A binder for this site on the 4Fe-4S dicluster domain-containing protein from Phycisphaerae bacterium faces a mixed chemical problem. The surface is mostly loops, with oily side chains scattered among polar and charged ones. Covering the oily groups is generally favorable, but any polar group buried alongside them needs a partner to replace the water it loses.

Target sequence: MAKATKNSTRARTFRIKIHKDFCKGCMLCVEYCPKDCLAVTTDRLNAKGMPFTECVHPADCVGCRACTTVCPDAVIELFEITDEDTDG

Starting nanobody (VHH): QVQLQESGGGLVQAGGSLRLSCAASGTISNVYTEGWYRQAPGKEREFVAAILKGGSTEYADSVKGRFTISRDNAKNTVYLQMNSLKPEDTAVYYCAVLARDKRRRLLIMYWGQGTQVTVSS

In silico complex, binder last:
């Protein structure tokens, strides 16, 4: 009665959303990301004239939530993408 | 210690022009931006324009096409050319330099003392 469980090849997928206009560019999230997914801009500013964080390697995110936890301005949200969301 | 000194403010009729200058005394390491903010009475200070270290420029939507920021590297001076001025441009304008602290945890904003720009109808 055992279901055959195939080894899943589908990686868990995460999306990071940054509310850029509230970011003050402090770089804490960059320093604490273990996969180096984040960087602060050097060639663009938000509407308040500040550098802001972007996710520059979104495929490397493992969902550890270090960035959301450390951000003093609470501008980072992390979402896990489920099979229903990916339609794929 | 770095000091920023603004000049060029004043009273001008709507539709007129002014050129603000910001001279820096001293040296700031690790500059991200040099730019201008403004604050009208009873409002929060708002971003106007900046030059990033790579030379690109950024403007607030409310001033695009009317204001131009530039830099004279030989004089270590940043300029804000303000054309087609409107009464809503009335504010104290502040020169600002955003730099990275060597301790890598902080960005520091250095502020000038401000110069008044008043645009009459």
């Amino acid at each position: 009665m055992a279901k055959a469980t195939k080894n899943s090849t589908r990686a868990r997928t995460f999306r990071i959303k940054i509310h850029k206009d509230f970011c003050k560019g402090c770089m804490l999230c960059v320093e604490y990301c273990p996969k180096d997914c984040l960087a602060v801009t050097t060639d663009r500013l938000n509407a308040k004239g500040m550098p802001f964080t972007e996710c520059v390697h979104p495929a490397d995110c493992v969902g550890c939530r270090a960035c959301t936890t450390v951000c003093p301005d609470a501008v980072i949200e992390l979402f896990e993408i489920t099979d229903e969301d990916t339609d794929g | 210690q770095v000091q920023l000194q603004e000049s060029g403010g004043g009273l001008v009729q709507a539709g007129g022009s002014l050129r603000l200058s910001c001279a820096a005394s001293g040296t700031i390491s690790n500059v991200y931006t040099e730019g201008w903010y403004r604050q009208a009475p009873g409002k929060e200070r708002e971003f106007v324009a900046a030059i990033l270290k790579g030379g690109s420029t950024e403007y607030a939507d409310s001033v695009k096409g009317r204001f131009t920021i530039s830099r004279d590297n030989a004089k270590n001076t940043v300029y804000l050319q303000m054309n087609s001025l409107k009464p809503e441009d009335t504010a104290v304008y502040y020169c600002a330099v955003l730099a990275r602290d060597k301790r890598r945890r902080l960005l520091i904003m250095y502020w000038g003392q401000g110069t008044q720009v008043t645009v009459s109808s």

All structures and binding effects here are model predictions, and experiments might show otherwise. Numbering is sequential along each chain, not by an antibody scheme. Every swap is made in the binder, on the best version so far, called the working design.

## Round 1: Leu52 and Leu107

The binder carrying Leu52 to Val and Leu107 to Glu is predicted to underperform the starting design. Leu52, in CDR2, rests against target Asp43, Arg44 and Leu45, while Leu107, in CDR3, meets target Gly25 and Pro51. The variant cannot be placed reliably, so its contacts are unknown. Valine shortens one side chain and glutamate brings charge to a nonpolar contact; either could be costly. Neither is kept.

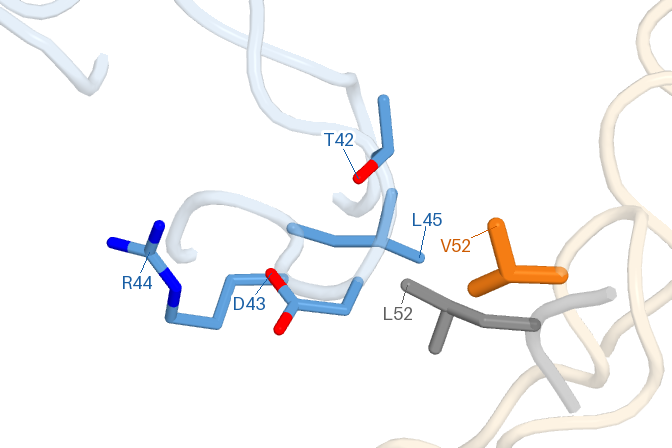
Leu52 to Val near target Asp43, Arg44 and Leu45, with the old side chain gray, the new one orange and target residues blue. Here and below, any dashes link polar atoms that lie close in one sampled model; the description keeps to bonds found in a majority of the models.

## Round 2: Leu52 and Arg100

Taken together, Leu52 to Met and Arg100 to Gly appear to disfavor binding in the model, and both are dropped. No dependable bound arrangement emerges. Methionine is more flexible than leucine and may settle less readily against target Leu45. Arg100 only grazes target Met27, but glycine could loosen CDR3.

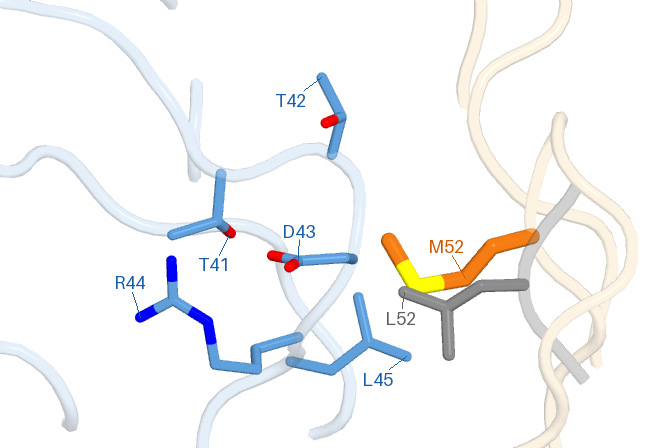
Leu52 to Met beside the target stretch from Thr41 to Leu45.

## Round 3: Thr33 and Leu107

Predicted affinity after Thr33 to Ile and Leu107 to Tyr is improved. The binder shifts on the target. In CDR1, position 33 leaves target Leu45 for Thr42 and Pro51, while position 107 leaves target Gly25 and Pro51 for Met27, Val30 and Val40, an oily patch that plausibly suits a broad ring.

Elsewhere, binder Lys53 gains a backbone-to-backbone hydrogen bond with target Thr42, and framework Tyr37 loses its bond to the backbone of target Lys48. The two swaps cannot be credited separately, and both enter the working design.

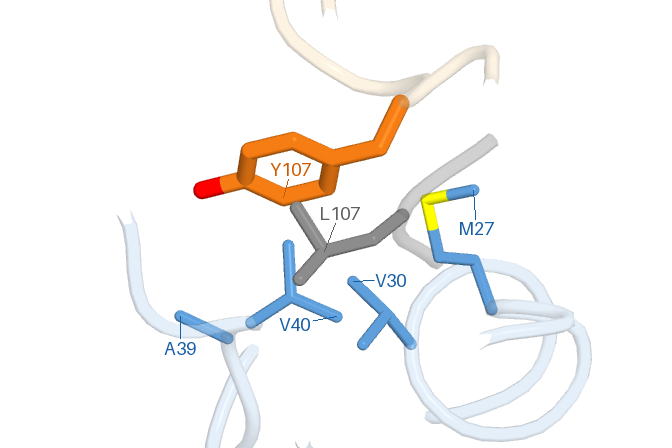
Leu107 to Tyr near target Met27, Val30 and Val40, with the old binder laid onto the new pose.

## Round 4: Four CDR3 positions

A binder with Leu98 to Arg, Leu106 to Asn, Tyr107 to Trp and Met109 to Asp is predicted to bind less well than the working design and is set aside. Before the swaps, Leu98 touches target Met27, Val40 and Pro51, Leu106 meets target Glu31, and Met109 also lies on that proline. The variant's placement is uncertain. Making three oily side chains polar or charged probably spoils packing, though the larger ring may contribute.

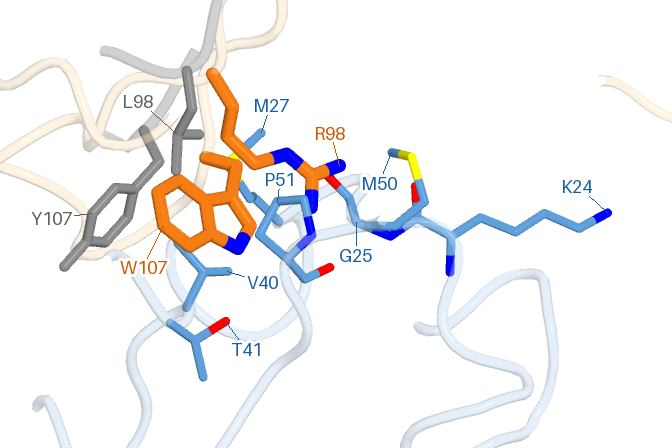
Tyr107 to Trp and Leu98 to Arg, laid onto the earlier pose near target Met27, Val40 and Pro51.

## Round 5: Leu98

Taken on its own, Leu98 to Thr appears to disfavor predicted binding strongly, so leucine stays. Its contacts with target Met27, Val40 and Pro51 are all with nonpolar residues. The model finds no convincing complex with threonine, which may be too short, too polar or wrongly shaped for them.

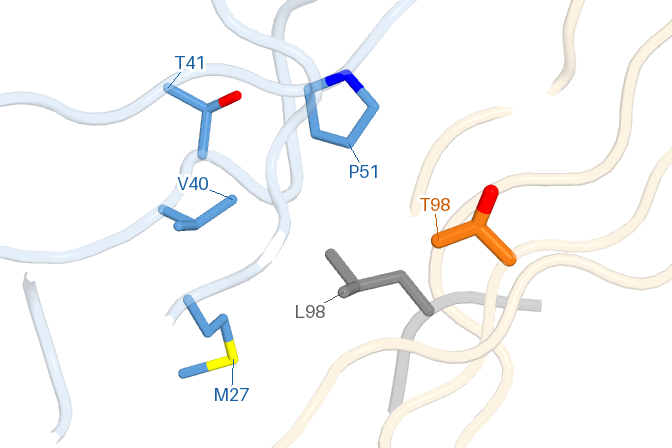
Leu98 to Thr beside target Met27, Val40 and Pro51.

## Round 6: Glu58 and Tyr107

Computed affinity after Glu58 to Val and Tyr107 to Phe is sharply reduced, and the pair is discarded. Glu58, in CDR2, only brushes target Leu45. Phenylalanine retains the ring that covers target Met27, Val30 and Val40 but lacks the hydroxyl. That group may matter, yet without a trustworthy structure or a separate test, the lost glutamate could equally be responsible.

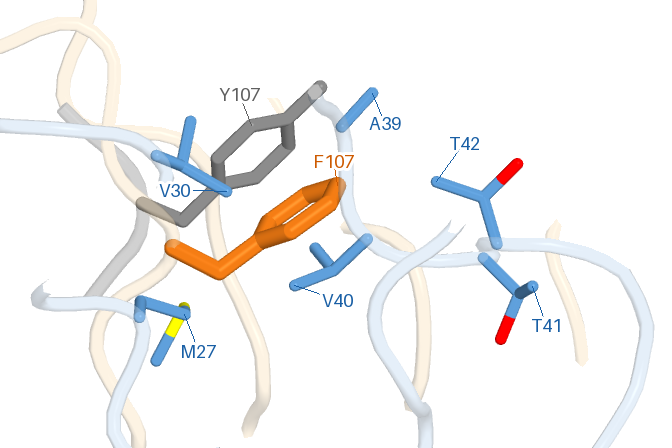
Tyr107 to Phe, laid onto the earlier pose near target Met27, Val30 and Val40.

## Round 7: Ile33

The binder carrying Ile33 to Asn is predicted to fall far behind the working design. Isoleucine lies against target Thr42 and Pro51, whereas the variant has no well-defined position. Asparagine is similar in size, so the likely cost is a polar amide where hydrocarbon fits. Ile33 remains.

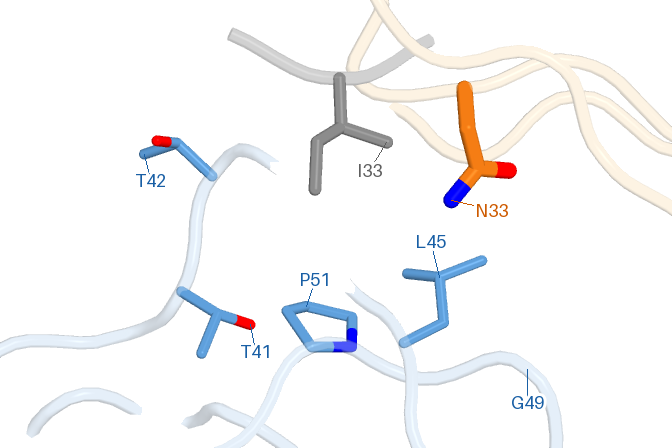
Ile33 to Asn near target Thr42, Leu45 and Pro51.

## Round 8: Leu98

By itself, Leu98 to Ile appears to disfavor binding strongly in the model and is not kept. The contacts with target Met27, Val40 and Pro51 give way to an unresolved placement. These side chains are isomers, so oiliness is evidently not enough. Isoleucine and threonine both branch next to the backbone, which suggests that the site needs leucine's more distant fork.

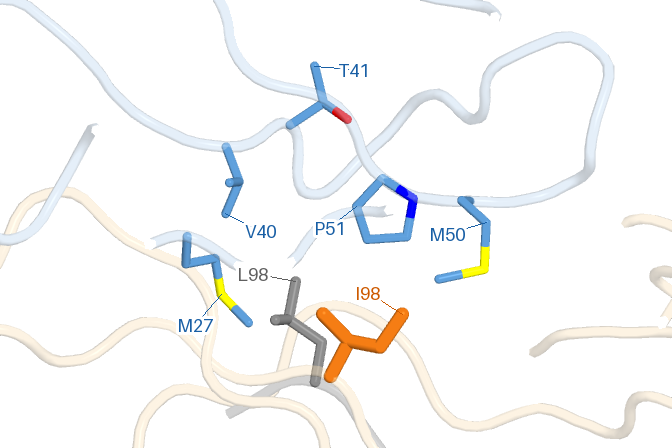
Leu98 to Ile, laid onto the earlier pose beside target Met27, Val40 and Pro51.

## Round 9: Tyr32 and Ile108

Expected affinity after Tyr32 to Arg and Ile108 to Leu is reduced, leaving the working design unchanged. Tyr32, in CDR1, leans on target Thr42, and Ile108, in CDR3, hardly reaches target Met27. The new contacts cannot be assigned. A flexible cation may replace the ring poorly, although that swap is not isolated.

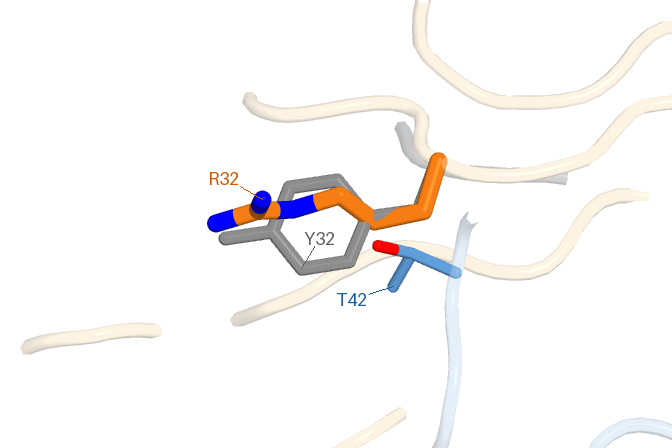
Tyr32 to Arg beside target Thr42.

## Round 10: Ile108

The binder carrying Ile108 to Ser is predicted to outperform the working design and replaces it. Isoleucine only skims target Met27, and serine makes no lasting contact. Its neighbor Tyr107, however, gains a hydrogen bond to the backbone of target Val40 and trades contact with target Val30 for Thr42. Binder Leu98 releases target Met27. The benefit seems indirect, perhaps because CDR3 settles in a way that seats the tyrosine better.

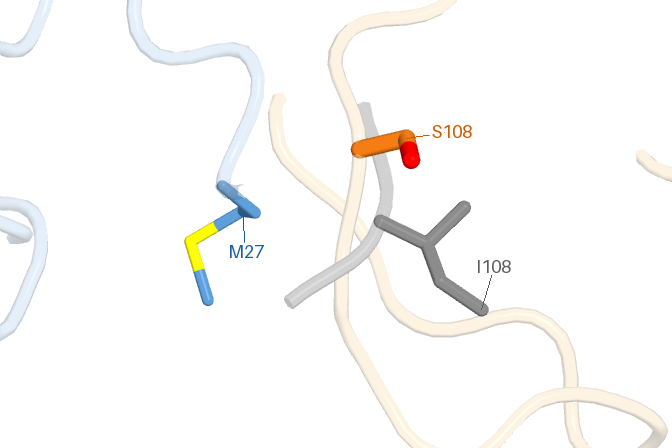
Ile108 to Ser beside target Met27.

## Round 11: Swaps in all three CDRs

As a group, Tyr32 to Arg, Leu52 to Tyr, Arg105 to Tyr and Tyr107 to Trp appear to disfavor predicted binding, and none is retained. Arg32 still meets target Thr42, Tyr52 adds target Arg44 to Asp43 and Leu45, and position 105 loses a faint touch on target Glu31.

Trp107 preserves packing against target Met27, Val40 and Thr42 but loses the backbone hydrogen bond, a plausible cost of removing the hydroxyl. Binder Ile33 also leaves target Pro51, and binder Lys53 loses its bond and packing with target Thr42.

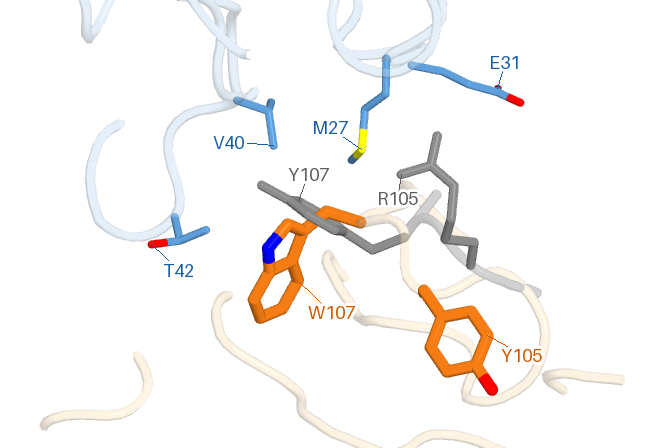
Tyr107 to Trp and Arg105 to Tyr among target Met27, Glu31, Val40 and Thr42.

## Round 12: Leu52 and Asp101

Modelled affinity after Leu52 to Phe and Asp101 to Leu is improved, and both are carried forward. Phe52 keeps leucine's contacts with target Asp43 and Leu45 and adds Arg44. Position 101, in CDR3, has no steady contact before or after, so broader coverage by the ring is the simpler explanation, though not the only possible one.

Binder Ile33 and Lys53 lose the same contacts as in round 11, so those losses need not set a design back.

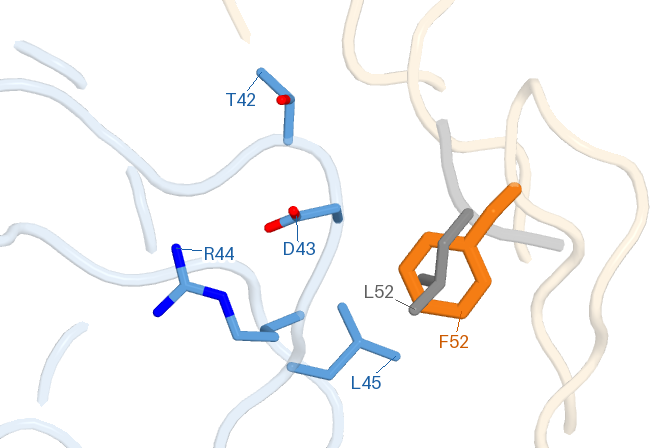
Leu52 to Phe beside target Asp43, Arg44 and Leu45.

## Round 13: Tyr32 and Ser108

With Tyr32 to Leu and Ser108 to Val, the binder is predicted to underperform the working design by a wide margin. Direct contacts explain little: position 32 still meets target Thr42, and valine grazes target Met27, as serine now does. However, Tyr107 loses its hydrogen bond to target Val40, and both it and Leu98 leave target Thr42. This partly reverses round 10 and again suggests that the seating of CDR3 matters. Both swaps are dropped.

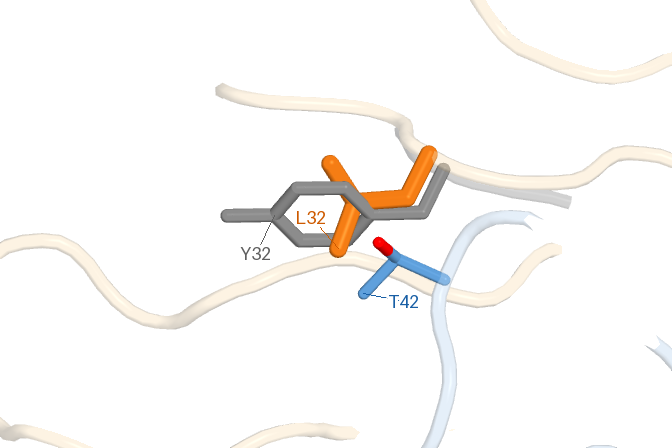
Tyr32 to Leu beside target Thr42.

## Round 14: Ile33 and Ser108

Together, Ile33 to His and Ser108 to Phe appear to disfavor computed binding strongly and are rejected. Ile33 at this stage contacts target Thr42 and Leu45, while Ser108 just reaches target Met27. The variant yields no credible complex. Polar histidine may fit poorly, as asparagine seems to, but an effect of phenylalanine cannot be excluded.

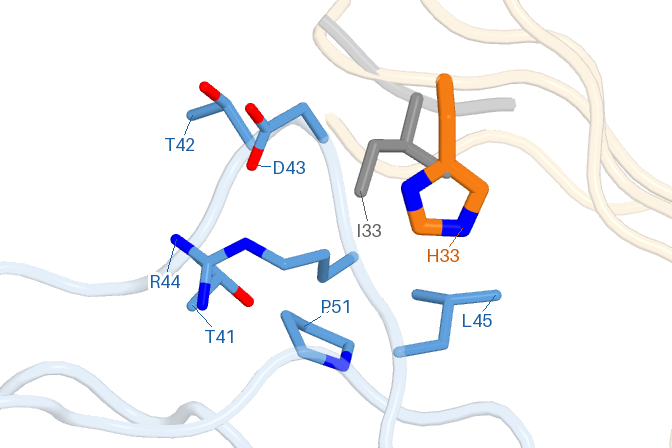
Ile33 to His near target Thr42, Leu45 and Pro51.

## Round 15: Glu34, Lys53, Lys102 and Ser108

Predicted affinity after Glu34 to Met, Lys53 to Arg, Lys102 to Arg and Ser108 to Tyr is improved, and all four join the working design. Positions 34, 53 and 102 make no persistent target contact in either form. Where serine scarcely reaches the target, Tyr108 lies against its Met27 and Glu31 and hydrogen-bonds to the glutamate. A ring tipped with a hydroxyl suits this oily and acidic pair and is the likeliest contributor, though the other swaps may help indirectly.

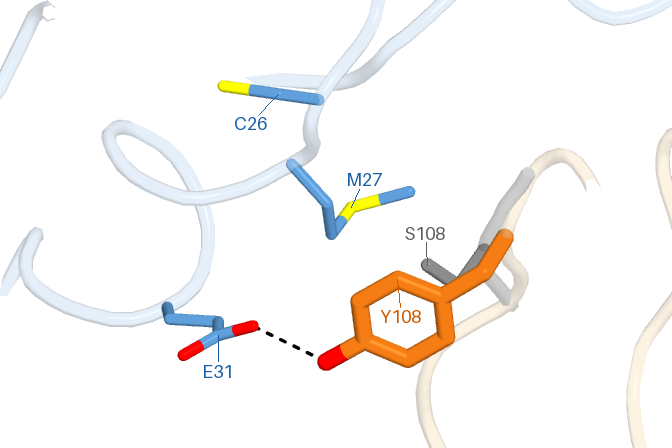
Ser108 to Tyr near target Cys26, Met27 and Glu31.

## Round 16: Tyr32 and Ile33

The binder carrying Tyr32 to Leu and Ile33 to Trp is expected to bind far less well than the working design and is not adopted. Both original residues press against target Thr42, and the model cannot settle on a position for the variant. Tryptophan may crowd the interface, but Leu32 also appears in the large setback of round 13.

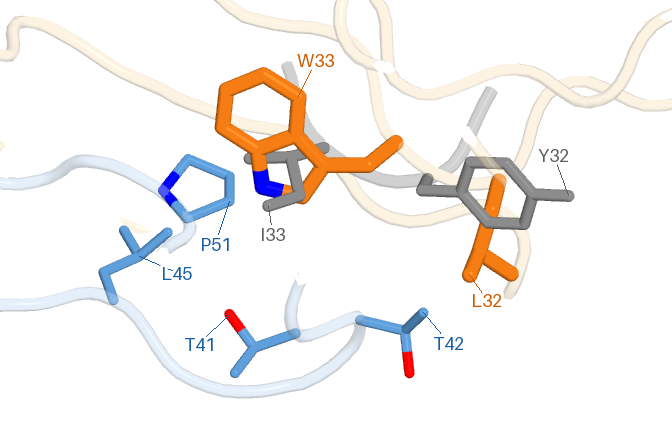
Ile33 to Trp and Tyr32 to Leu near target Thr42, Leu45 and Pro51.

## What the predictions favor

The best design comes from round 15. It is predicted to bind far better than the start, with a confidently modelled interface.

Its sequence: QVQLQESGGGLVQAGGSLRLSCAASGTISNVYIMGWYRQAPGKEREFVAAIFRGGSTEYADSVKGRFTISRDNAKNTVYLQMNSLKPEDTAVYYCAVLARLRRRRLYYMYWGQGTQVTVSS

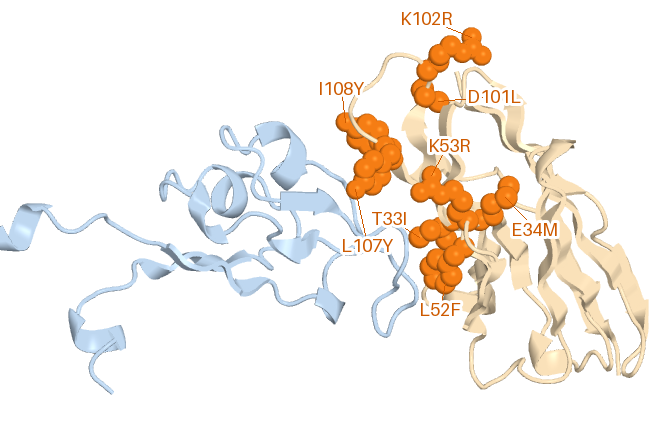
The final complex, with the target pale blue, the binder pale orange and side chains that differ from the start as orange spheres.

The predictions favor a CDR3 that combines packing with well-placed hydroxyls. Tyr107 covers target Met27, Val40 and Thr42 and bonds to the valine's backbone, while Tyr108 joins Leu106 on target Met27 and Glu31 and bonds to the acid. Leu98 and Met109 supply nonpolar contact with target Pro51, and Arg105 forms a salt bridge with target Asp36.

Along the target loop from Thr42 to Leu45, the favored binder has tyrosine at 32, compact nonpolar isoleucine at 33 and phenylalanine at 52. Framework aromatics complete the interface: Phe47 meets target Leu45 and Gly49, Tyr37 bonds to that glycine's backbone, and Tyr37 and Trp111 touch target Met50.

Single swaps argue most clearly against branching next to the backbone at binder position 98 and a polar amide at 33. Combined swaps also caution against rings at 33, replacing Tyr32 and removing the hydroxyl at 107. Overall, the predictions favor closely fitted nonpolar side chains, with polar tips where the target offers a partner.